# Changing a minibinder against a Listeria grayi MmcQ/YjbR family protein

The surface this binder covers on the MmcQ/YjbR family DNA-binding protein of Listeria grayi is a patch of strands and loops. It mixes exposed aromatic rings and methionines with charged side chains.

Target sequence: MCIVIVQHLKLLTLKGDLEMEKDILLLQKINKCLALPGTEEVFPFGAETHVLRLAEKMFALIHRMPTGELYMSLKCDPAKAEILMQEYRSIMPGYHLNKQHWITIVYHDDAATEVEAELEQKLIEASYRLVFYKLTKKKQQAFRLKYGGELFDKSE

Starting binder, 64 residues: NDFLDLLDFLASPNPPAAKEFKELVKKSGAKTLKEIFEIGASVMSKYYENFDEELFEELYEEMQ

Co-folded model of the target and the binder:
Amino acid sequence: MCIVIVQHLKLLTLKGDLEMEKDILLLQKINKCLALPGTEEVFPFGAETHVLRLAEKMFALIHRMPTGELYMSLKCDPAKAEILMQEYRSIMPGYHLNKQHWITIVYHDDAATEVEAELEQKLIEASYRLVFYKLTKKKQQAFRLKYGGELFDKSE
Amino acid sequence: NDFLDLLDFLASPNPPAAKEFKELVKKSGAKTLKEIFEIGASVMSKYYENFDEELFEELYEEMQ
């Protein structure tokens, strides 16, 4: 076996490990949002604040806090938000957002998540739909033609 | 002021931006949300390459 080839493979492995030293929990939440039709990730307020938008309107903001927590802020119906905040310690009023129309879900890398994946998915989808249905009918129709999708099968 | 707190938070990862924002607010004596918005947009556009004023306006509206 050629020593040069082995050393080259070790270097490539180390480089790959450095590229994989990303914030896994952050990427997981971003990817769940990006799975929704026509979702874009943008950074208009600096690289630390991940804005997820559809049709130029934000439906999620995701930020790794300096203290270590991960925050995901989502639009939420006010009555539902009140119930969620009563049932879940990790759900608080929207961080630096309207407290009646936004919630913030708080995550820790080293703790079990109180908001399970199924509920999390439903909350992300609900935020997306709240934003989508506030678009003009013209914009909604244009968006449906471009991206399609099962999320738009029901009239609201 | 919650909008001032938000802008301090957004600028905090960039110490020169955070410093300039606080200095401009103090120097101008800005008290209205419009004045604070304009200072925030000026600083954010200078220090954040991907700054988008329309999204910044939306962020302000979503705080209300």
């Amino acid at each position: 076996m050629c020593i040069v080839i082995v050393q080259h493979l070790k270097l490539l492995t180390l480089k790959g490990d450095l590229e994989m030293e990303k914030d896994i929990l952050l990427l997981q939440k971003i990817n769940k949002c990006l799975a929704l039709p026509g979702t874009e990730e943008v950074f208009p307020f600096g690289a630390e604040t991940h804005v997820l938008r559809l049709a130029e309107k934000m439906f999620a903001l995701i930020h790794r806090m300096p203290t270590g927590e991960l925050y995901m802020s989502l639009k939420c119906d006010p009555a539902k938000a009140e119930i969620l905040m009563q049932e879940y310690r990790s759900i608080m009023p929207g961080y630096h957002l309207n407290k009646q129309h936004w919630i913030t879900i708080v995550y820790h890398d080293d703790a079990a998540t109180e908001v399970e994946a199924e509920l999390e998915q439903k909350l992300i989808e609900a935020s997306y739909r709240l934003v989508f249905y506030k678009l003009t009918k013209k914009k909604q129709q244009a968006f449906r033609l471009k991206y399609g999708g099962e999320l738009f099968d029901k009239s609201e | 002021n919650d909008f001032l707190d938000l802008l301090d938070f957004l600028a905090s990862p960039n110490p020169p931006a955070a410093k300039e924002f606080k200095e401009l607010v103090k120097k101008s004596g800005a008290k209205t949300l419009k004045e604070i918005f304009e200072i925030g947009a000026s600083v954010m556009s200078k220090y954040y390459e991907n700054f988008d004023e329309e999204l910044f306006e939306e962020l302000y509206e979503e705080m209300q």

At the outset, binder M44, Y48, L10, L55, F56 and L59 gather around target F45. In helix 1, binder F9 lies against target H63, M65 and Y95, while in helix 4, binder E58 and E62 meet target M58 and its neighbours.

All structures and binding outcomes here are computed predictions, not measurements. Each variant is made from, and compared with, the best design so far, which I call the parent.

## D52I

When it comes to D52I, predicted binding gets much worse. Binder D52 sits in a loop and only grazes target P44 and R53. The variant cannot be placed reliably on the target, and such light contacts don't explain why. The loop may need a polar residue to keep its shape.

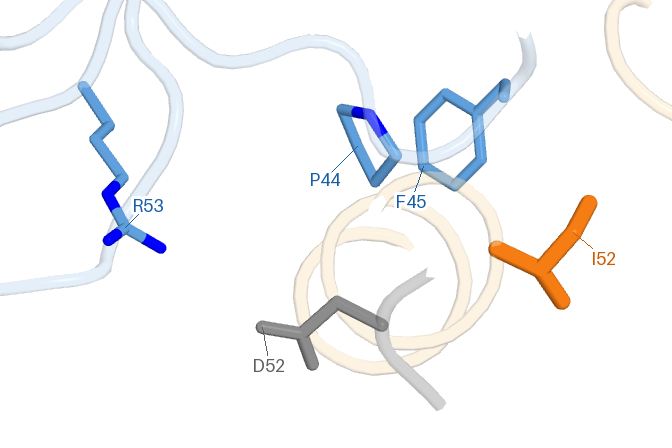
D52I laid onto the parent's pose near target P44, F45 and R53, with the old side chain gray, the new one orange and target residues blue. In every panel, a dashed line is a polar contact in that particular model; the discussion ignores those that don't recur across predictions.

## D2E

The predicted consequence of D2E is stronger binding. In helix 1, the aspartate hardly reaches target H96, whereas the glutamate forms a salt bridge with target K99. The extra methylene probably brings the same charge within range of the lysine. This variant becomes the parent.

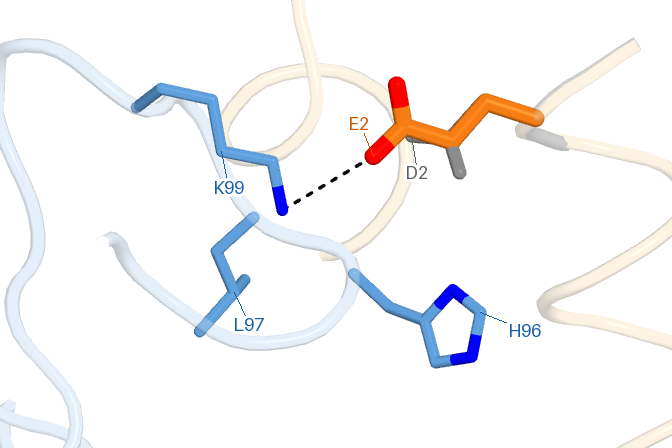
D2E with target H96, L97 and K99.

## Y48F

Y48F is predicted to bind more loosely than the parent. The binder's loop tyrosine rests against target F45 and G46, but phenylalanine keeps only G46. The hydroxyl may help position the ring against F45, so Y48 stays.

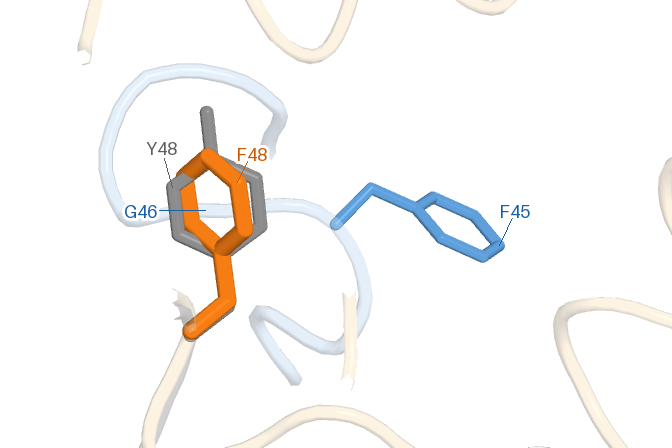
Y48F with target F45 and G46.

## E62K

With E62K, computed binding gets far worse. Binder E62, in helix 4, lies against target M58 and W102, pairs with K75, and hydrogen bonds to W102 and, backbone to backbone, N98. No dependable complex emerges with lysine, which would put a positive charge beside K75 and cannot accept the tryptophan's hydrogen bond.

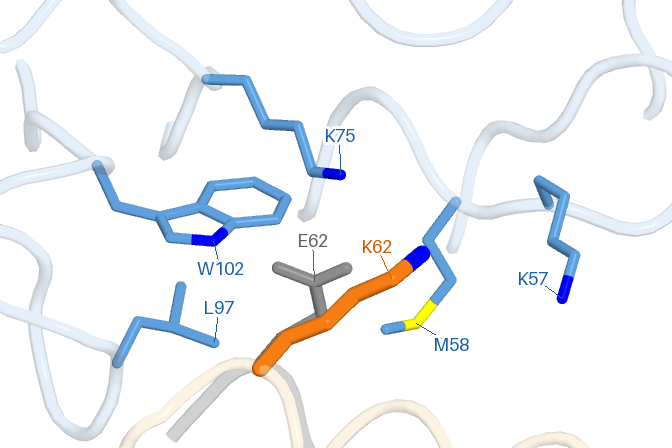
E62K laid onto the parent's pose near target K57, M58, K75, L97 and W102.

## M63E

The expected consequence of M63E is greatly weakened binding. Binder M63, in helix 4, only brushes target H96, L97 and N98, yet the variant's placement becomes uncertain. The contacts say little here, though a charge may be costly next to L97.

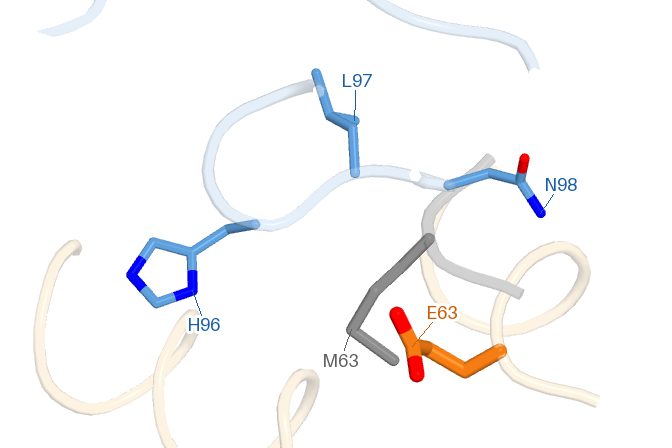
M63E laid onto the parent's pose near target H96, L97 and N98.

## E2L

E2L is predicted to be much looser than the parent. The salt bridge to target K99 goes, and leucine finds no lasting partner. Helix 1 also appears to shift: binder D5 and D8 pick up target H96, while L6 loses it and F9 leaves target H63 and M65. That suggests the glutamate helps hold the helix in place.

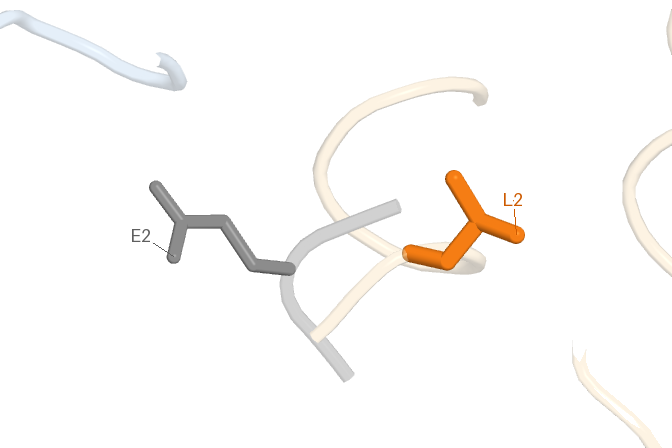
E2L with the old binder laid onto the new pose, where no target residue is close enough to be drawn.

## L59H

For L59H, predicted binding falls sharply. Binder L59, in helix 4, touches both target F45 and M58, and with histidine the binding arrangement is left in doubt. A flat, polar ring is probably a poor substitute between these hydrophobic partners.

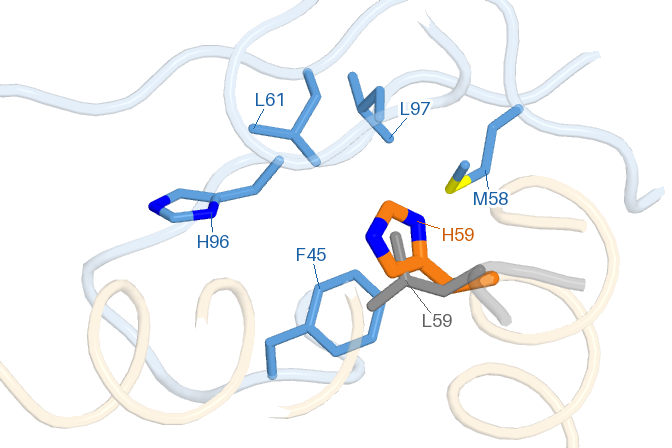
L59H with target F45, M58, L61, H96 and L97.

## D5K + E62D

The modelled consequence of D5K + E62D is stronger binding. In helix 1, binder K5 lies against target H96, which D5 scarcely touched. D62 gives up the glutamate's contacts with target M58 and K75, still hydrogen bonds to N98 and W102, and adds packing and a hydrogen bond with H101.

Elsewhere, binder L10 reaches target T49, and binder D52 forms a salt bridge with target R53. D52 also nears the like charge of target E56 as binder E54 leaves it, and binder Q64 loses its hydrogen bond to target N98. Neither change is tested alone, so the credit belongs to the pair, and both go into the new parent.

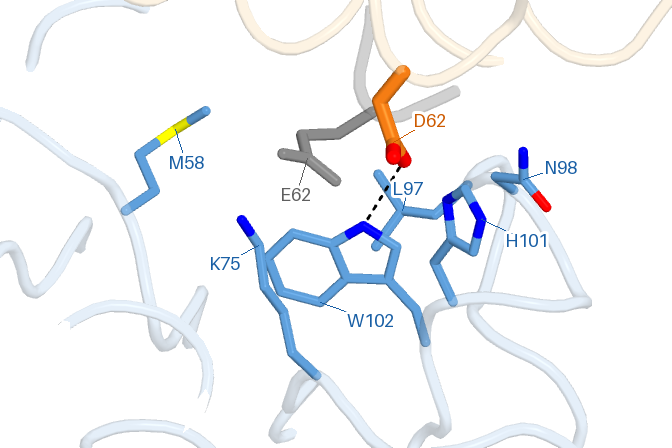
E62D with target M58, K75, L97, N98, H101 and W102.

## E58F

E58F looks far looser than the parent in the prediction. In this parent, binder E58 lies along target K57 and M58, hydrogen bonds to the M58 backbone and pairs with K75. Phenylalanine keeps the packing and adds W102, but makes neither polar interaction. Binder D62 takes over K75, and binder L55 loses target F45. Extra hydrophobic contact apparently cannot replace the carboxylate.

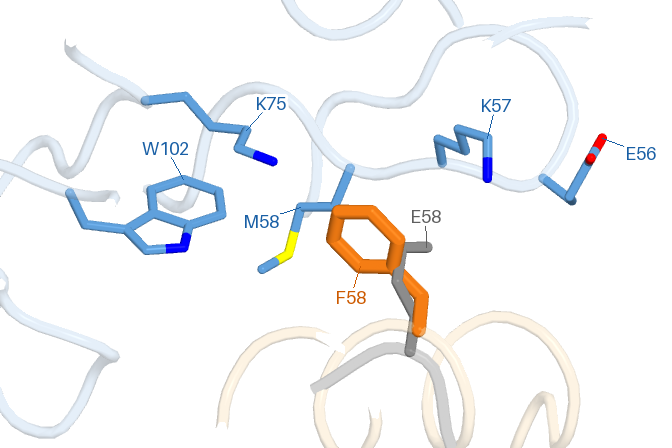
E58F with target E56, K57, M58, K75 and W102.

## M44K

When it comes to M44K, expected binding gets much worse. Binder M44, in helix 3, leans on target F45, and the lysine variant yields no trustworthy placement. Lysine has a similar length, but its charge probably suits this hydrophobic cluster badly.

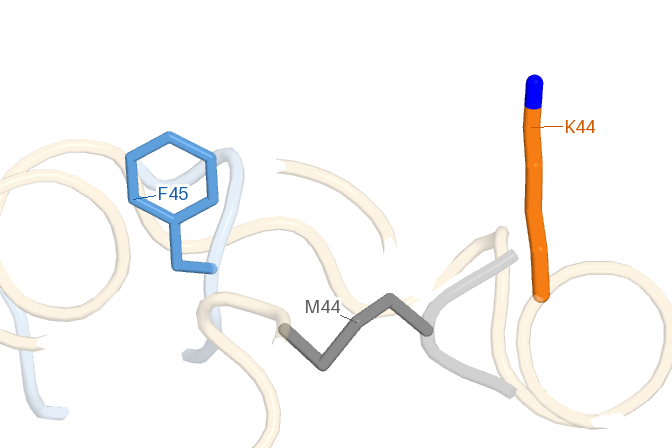
M44K laid onto the parent's pose near target F45.

## F51L

The predicted consequence of F51L is far weaker binding. Binder F51, in a loop, makes only glancing contact with target P44, yet the variant has no well-defined bound position. Direct contacts don't account for this, but the ring may support the binder's own fold.

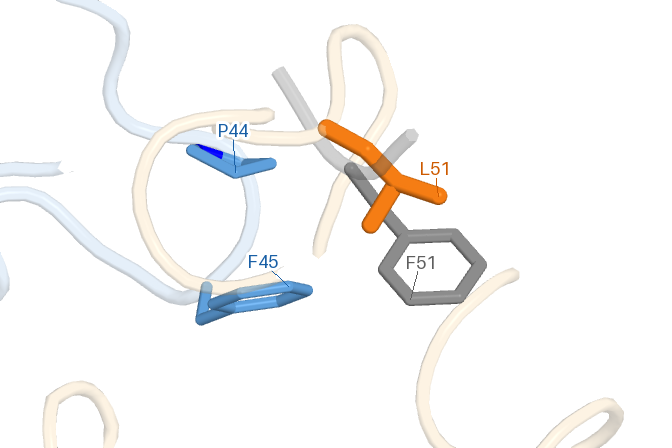
F51L laid onto the parent's pose near target P44 and F45.

## M44I

M44I is expected to be much looser than the parent. Where methionine touches target F45, isoleucine leaves the whole complex uncertain. Taken with M44K, this suggests that the position needs a side chain that is both nonpolar and flexible, and isoleucine is short and branched.

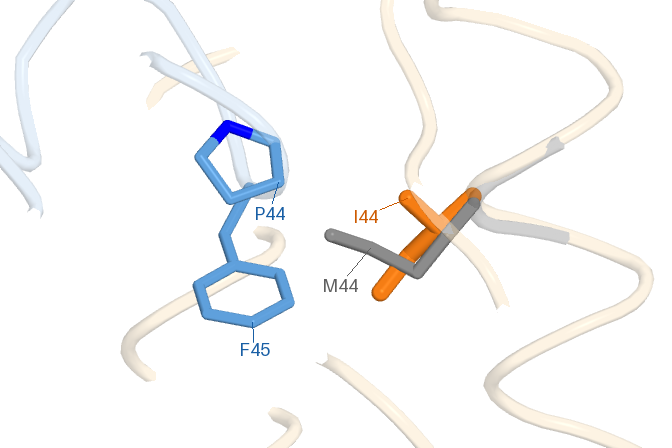
M44I laid onto the parent's pose near target P44 and F45.

## K5L

With K5L, modelled binding drops steeply. Lysine rests on target H96, while leucine holds no consistent contact. Binder M63 picks up H96, but binder E2 and F9 both lose it, and E2 also loses its salt bridge to target K99. The long lysine seems to steady this part of helix 1, although this doesn't tell us what D5K contributes alone.

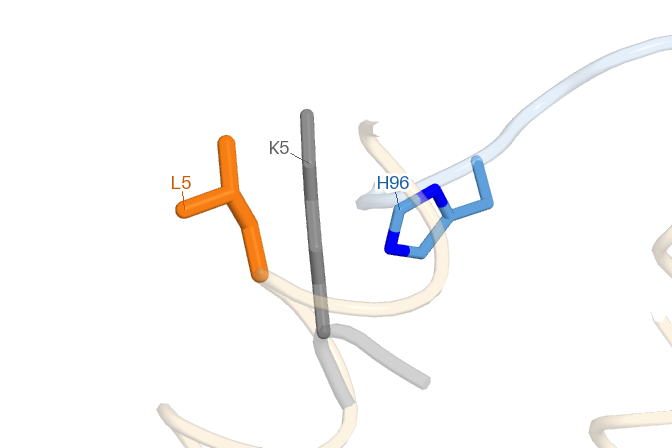
K5L with target H96.

## E58S

The computed consequence of E58S is weaker binding. Serine touches target E56 in place of the glutamate's partners K57, M58 and K75. Binder E54 also approaches the like charge of target E56, and binder M44 slips off target F45. As with phenylalanine, losing the glutamate's polar interactions is a likely cost.

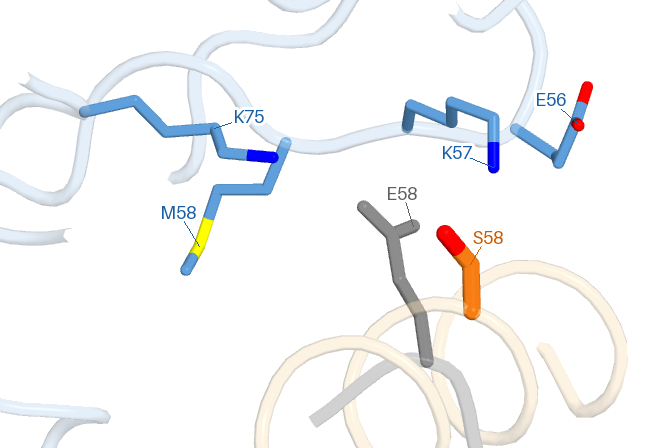
E58S with target E56, K57, M58 and K75.

## F56L

F56L is predicted to bind more tightly than the parent. Both side chains touch target F45 from helix 4, and the only new contact is between binder L6 and target L97. The contacts don't settle the reason, but a smaller side chain may let the cluster around F45 fit more comfortably. L56 is carried forward.

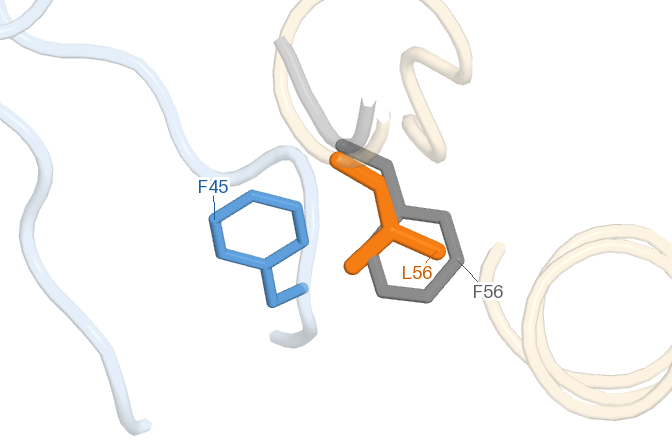
F56L with target F45.

## L59Y

For L59Y, predicted binding gets far worse. Leucine fits against target F45 and M58, while the tyrosine variant cannot be positioned with any certainty. Like histidine, tyrosine brings a rigid ring with a polar group to a site that seems to prefer a compact aliphatic side chain.

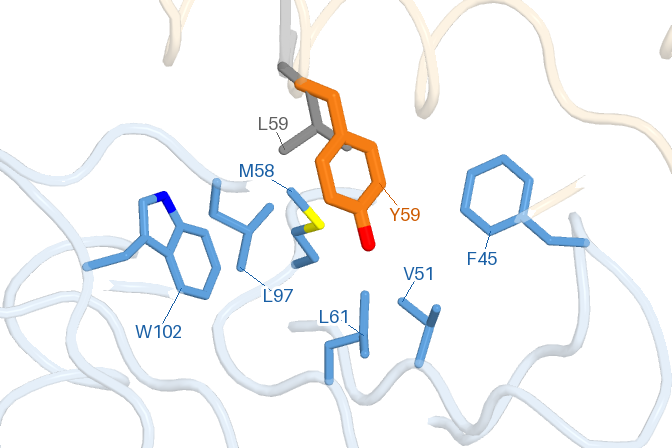
L59Y with target F45, V51, M58, L61, L97 and W102.

## E58N

The expected consequence of E58N is much weaker binding. Asparagine only skims target E56, K57 and M58, losing the backbone hydrogen bond and the K75 salt bridge. Binder D62 also stops packing against target H101. Polarity alone seems insufficient: phenylalanine, serine and asparagine all lack glutamate's far-reaching negative charge.

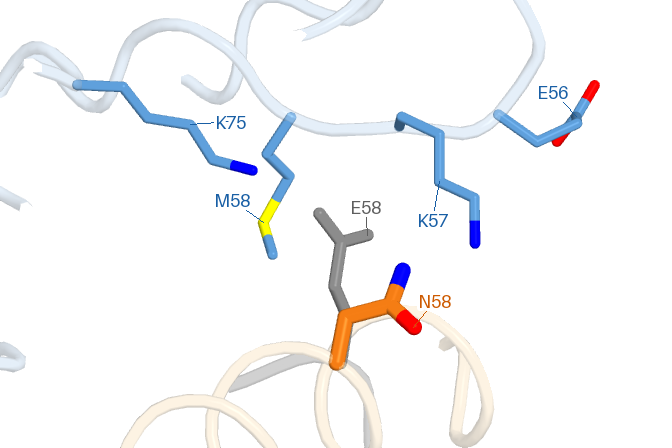
E58N with target E56, K57, M58 and K75.

## D52V

D52V is predicted to be far looser than the parent. Valine trades the salt bridge with target R53 for contact with P44, and the distant binder E2 loses target H96 and K99. Since D52I suffers in a parent without that bridge, its loss is unlikely to be the whole story. Branched hydrophobic residues may also distort this loop.

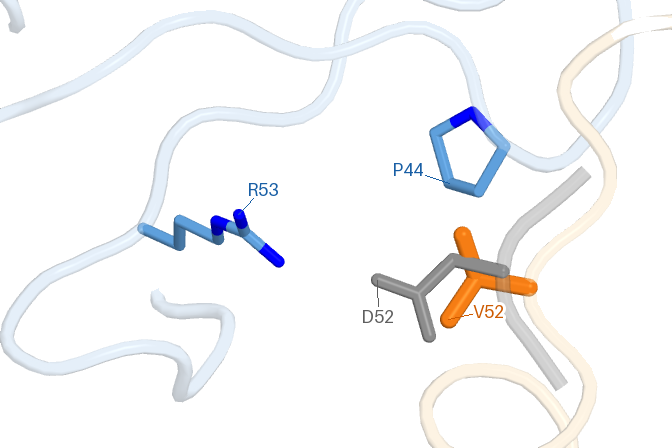
D52V with target P44 and R53.

## Y48M

When it comes to Y48M, computed binding gets much worse. The tyrosine covers target F45 and G46, and with methionine no reliable arrangement is found. Since phenylalanine loses less, both the ring and its hydroxyl appear to matter.

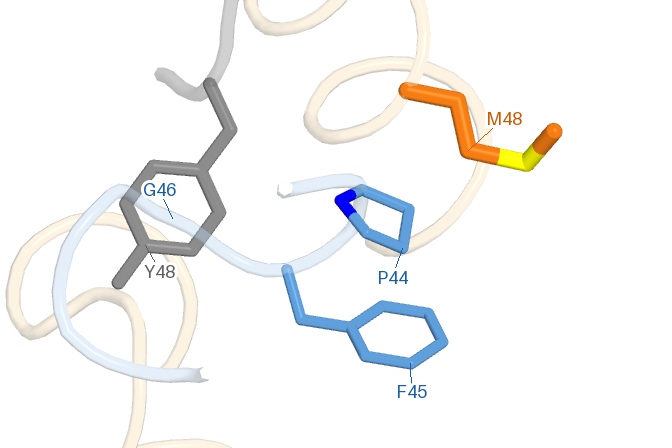
Y48M laid onto the parent's pose near target P44, F45 and G46.

## The resulting design

The best design overall is the F56L variant, which carries D2E + D5K + F56L + E62D. It is predicted to bind far better than the starting binder, and its interface is modelled with confidence.

Final sequence: NEFLKLLDFLASPNPPAAKEFKELVKKSGAKTLKEIFEIGASVMSKYYENFDEELLEELYEDMQ

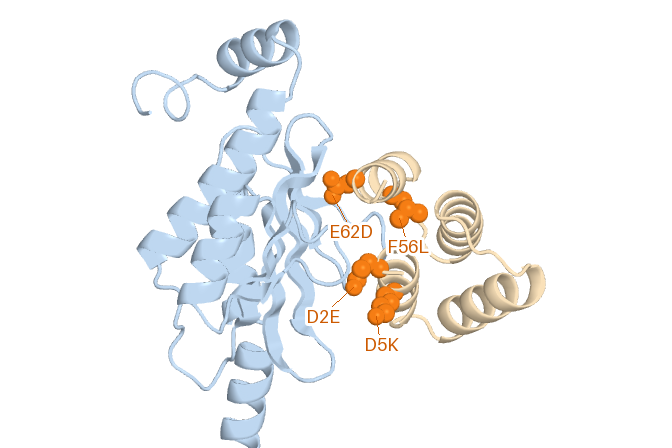
The whole final complex, with the target pale blue, the binder pale orange and side chains that differ from the start as orange spheres.

## What this target wants

The predictions favor a closely fitted hydrophobic cluster around target F45, made of binder L10, Y48, L55, L56 and L59. Position 48 does best with tyrosine, position 56 prefers leucine to phenylalanine, and position 59 prefers leucine to either ring tried.

In helix 1, they favor long charged side chains over leucine, with E2 reaching target K99 and K5 resting on target H96. Binder L6 and F9 supply further packing around target Y95, H96 and L97, though neither position is varied.

They also favor well-placed carboxylates: binder E58 for target K75 and the M58 backbone, D52 for target R53, and an acid at position 62 for target W102. Aspartate at 62 also reaches target H101, but is tested only together with K5.

What to avoid, on these predictions, is swapping those acids for hydrophobic, neutral or positive residues, or putting a charge at binder M44 or M63. Binder M44 and F51 are best left alone even though neither is a main contact in the final complex, since even hydrophobic replacements fare badly at both.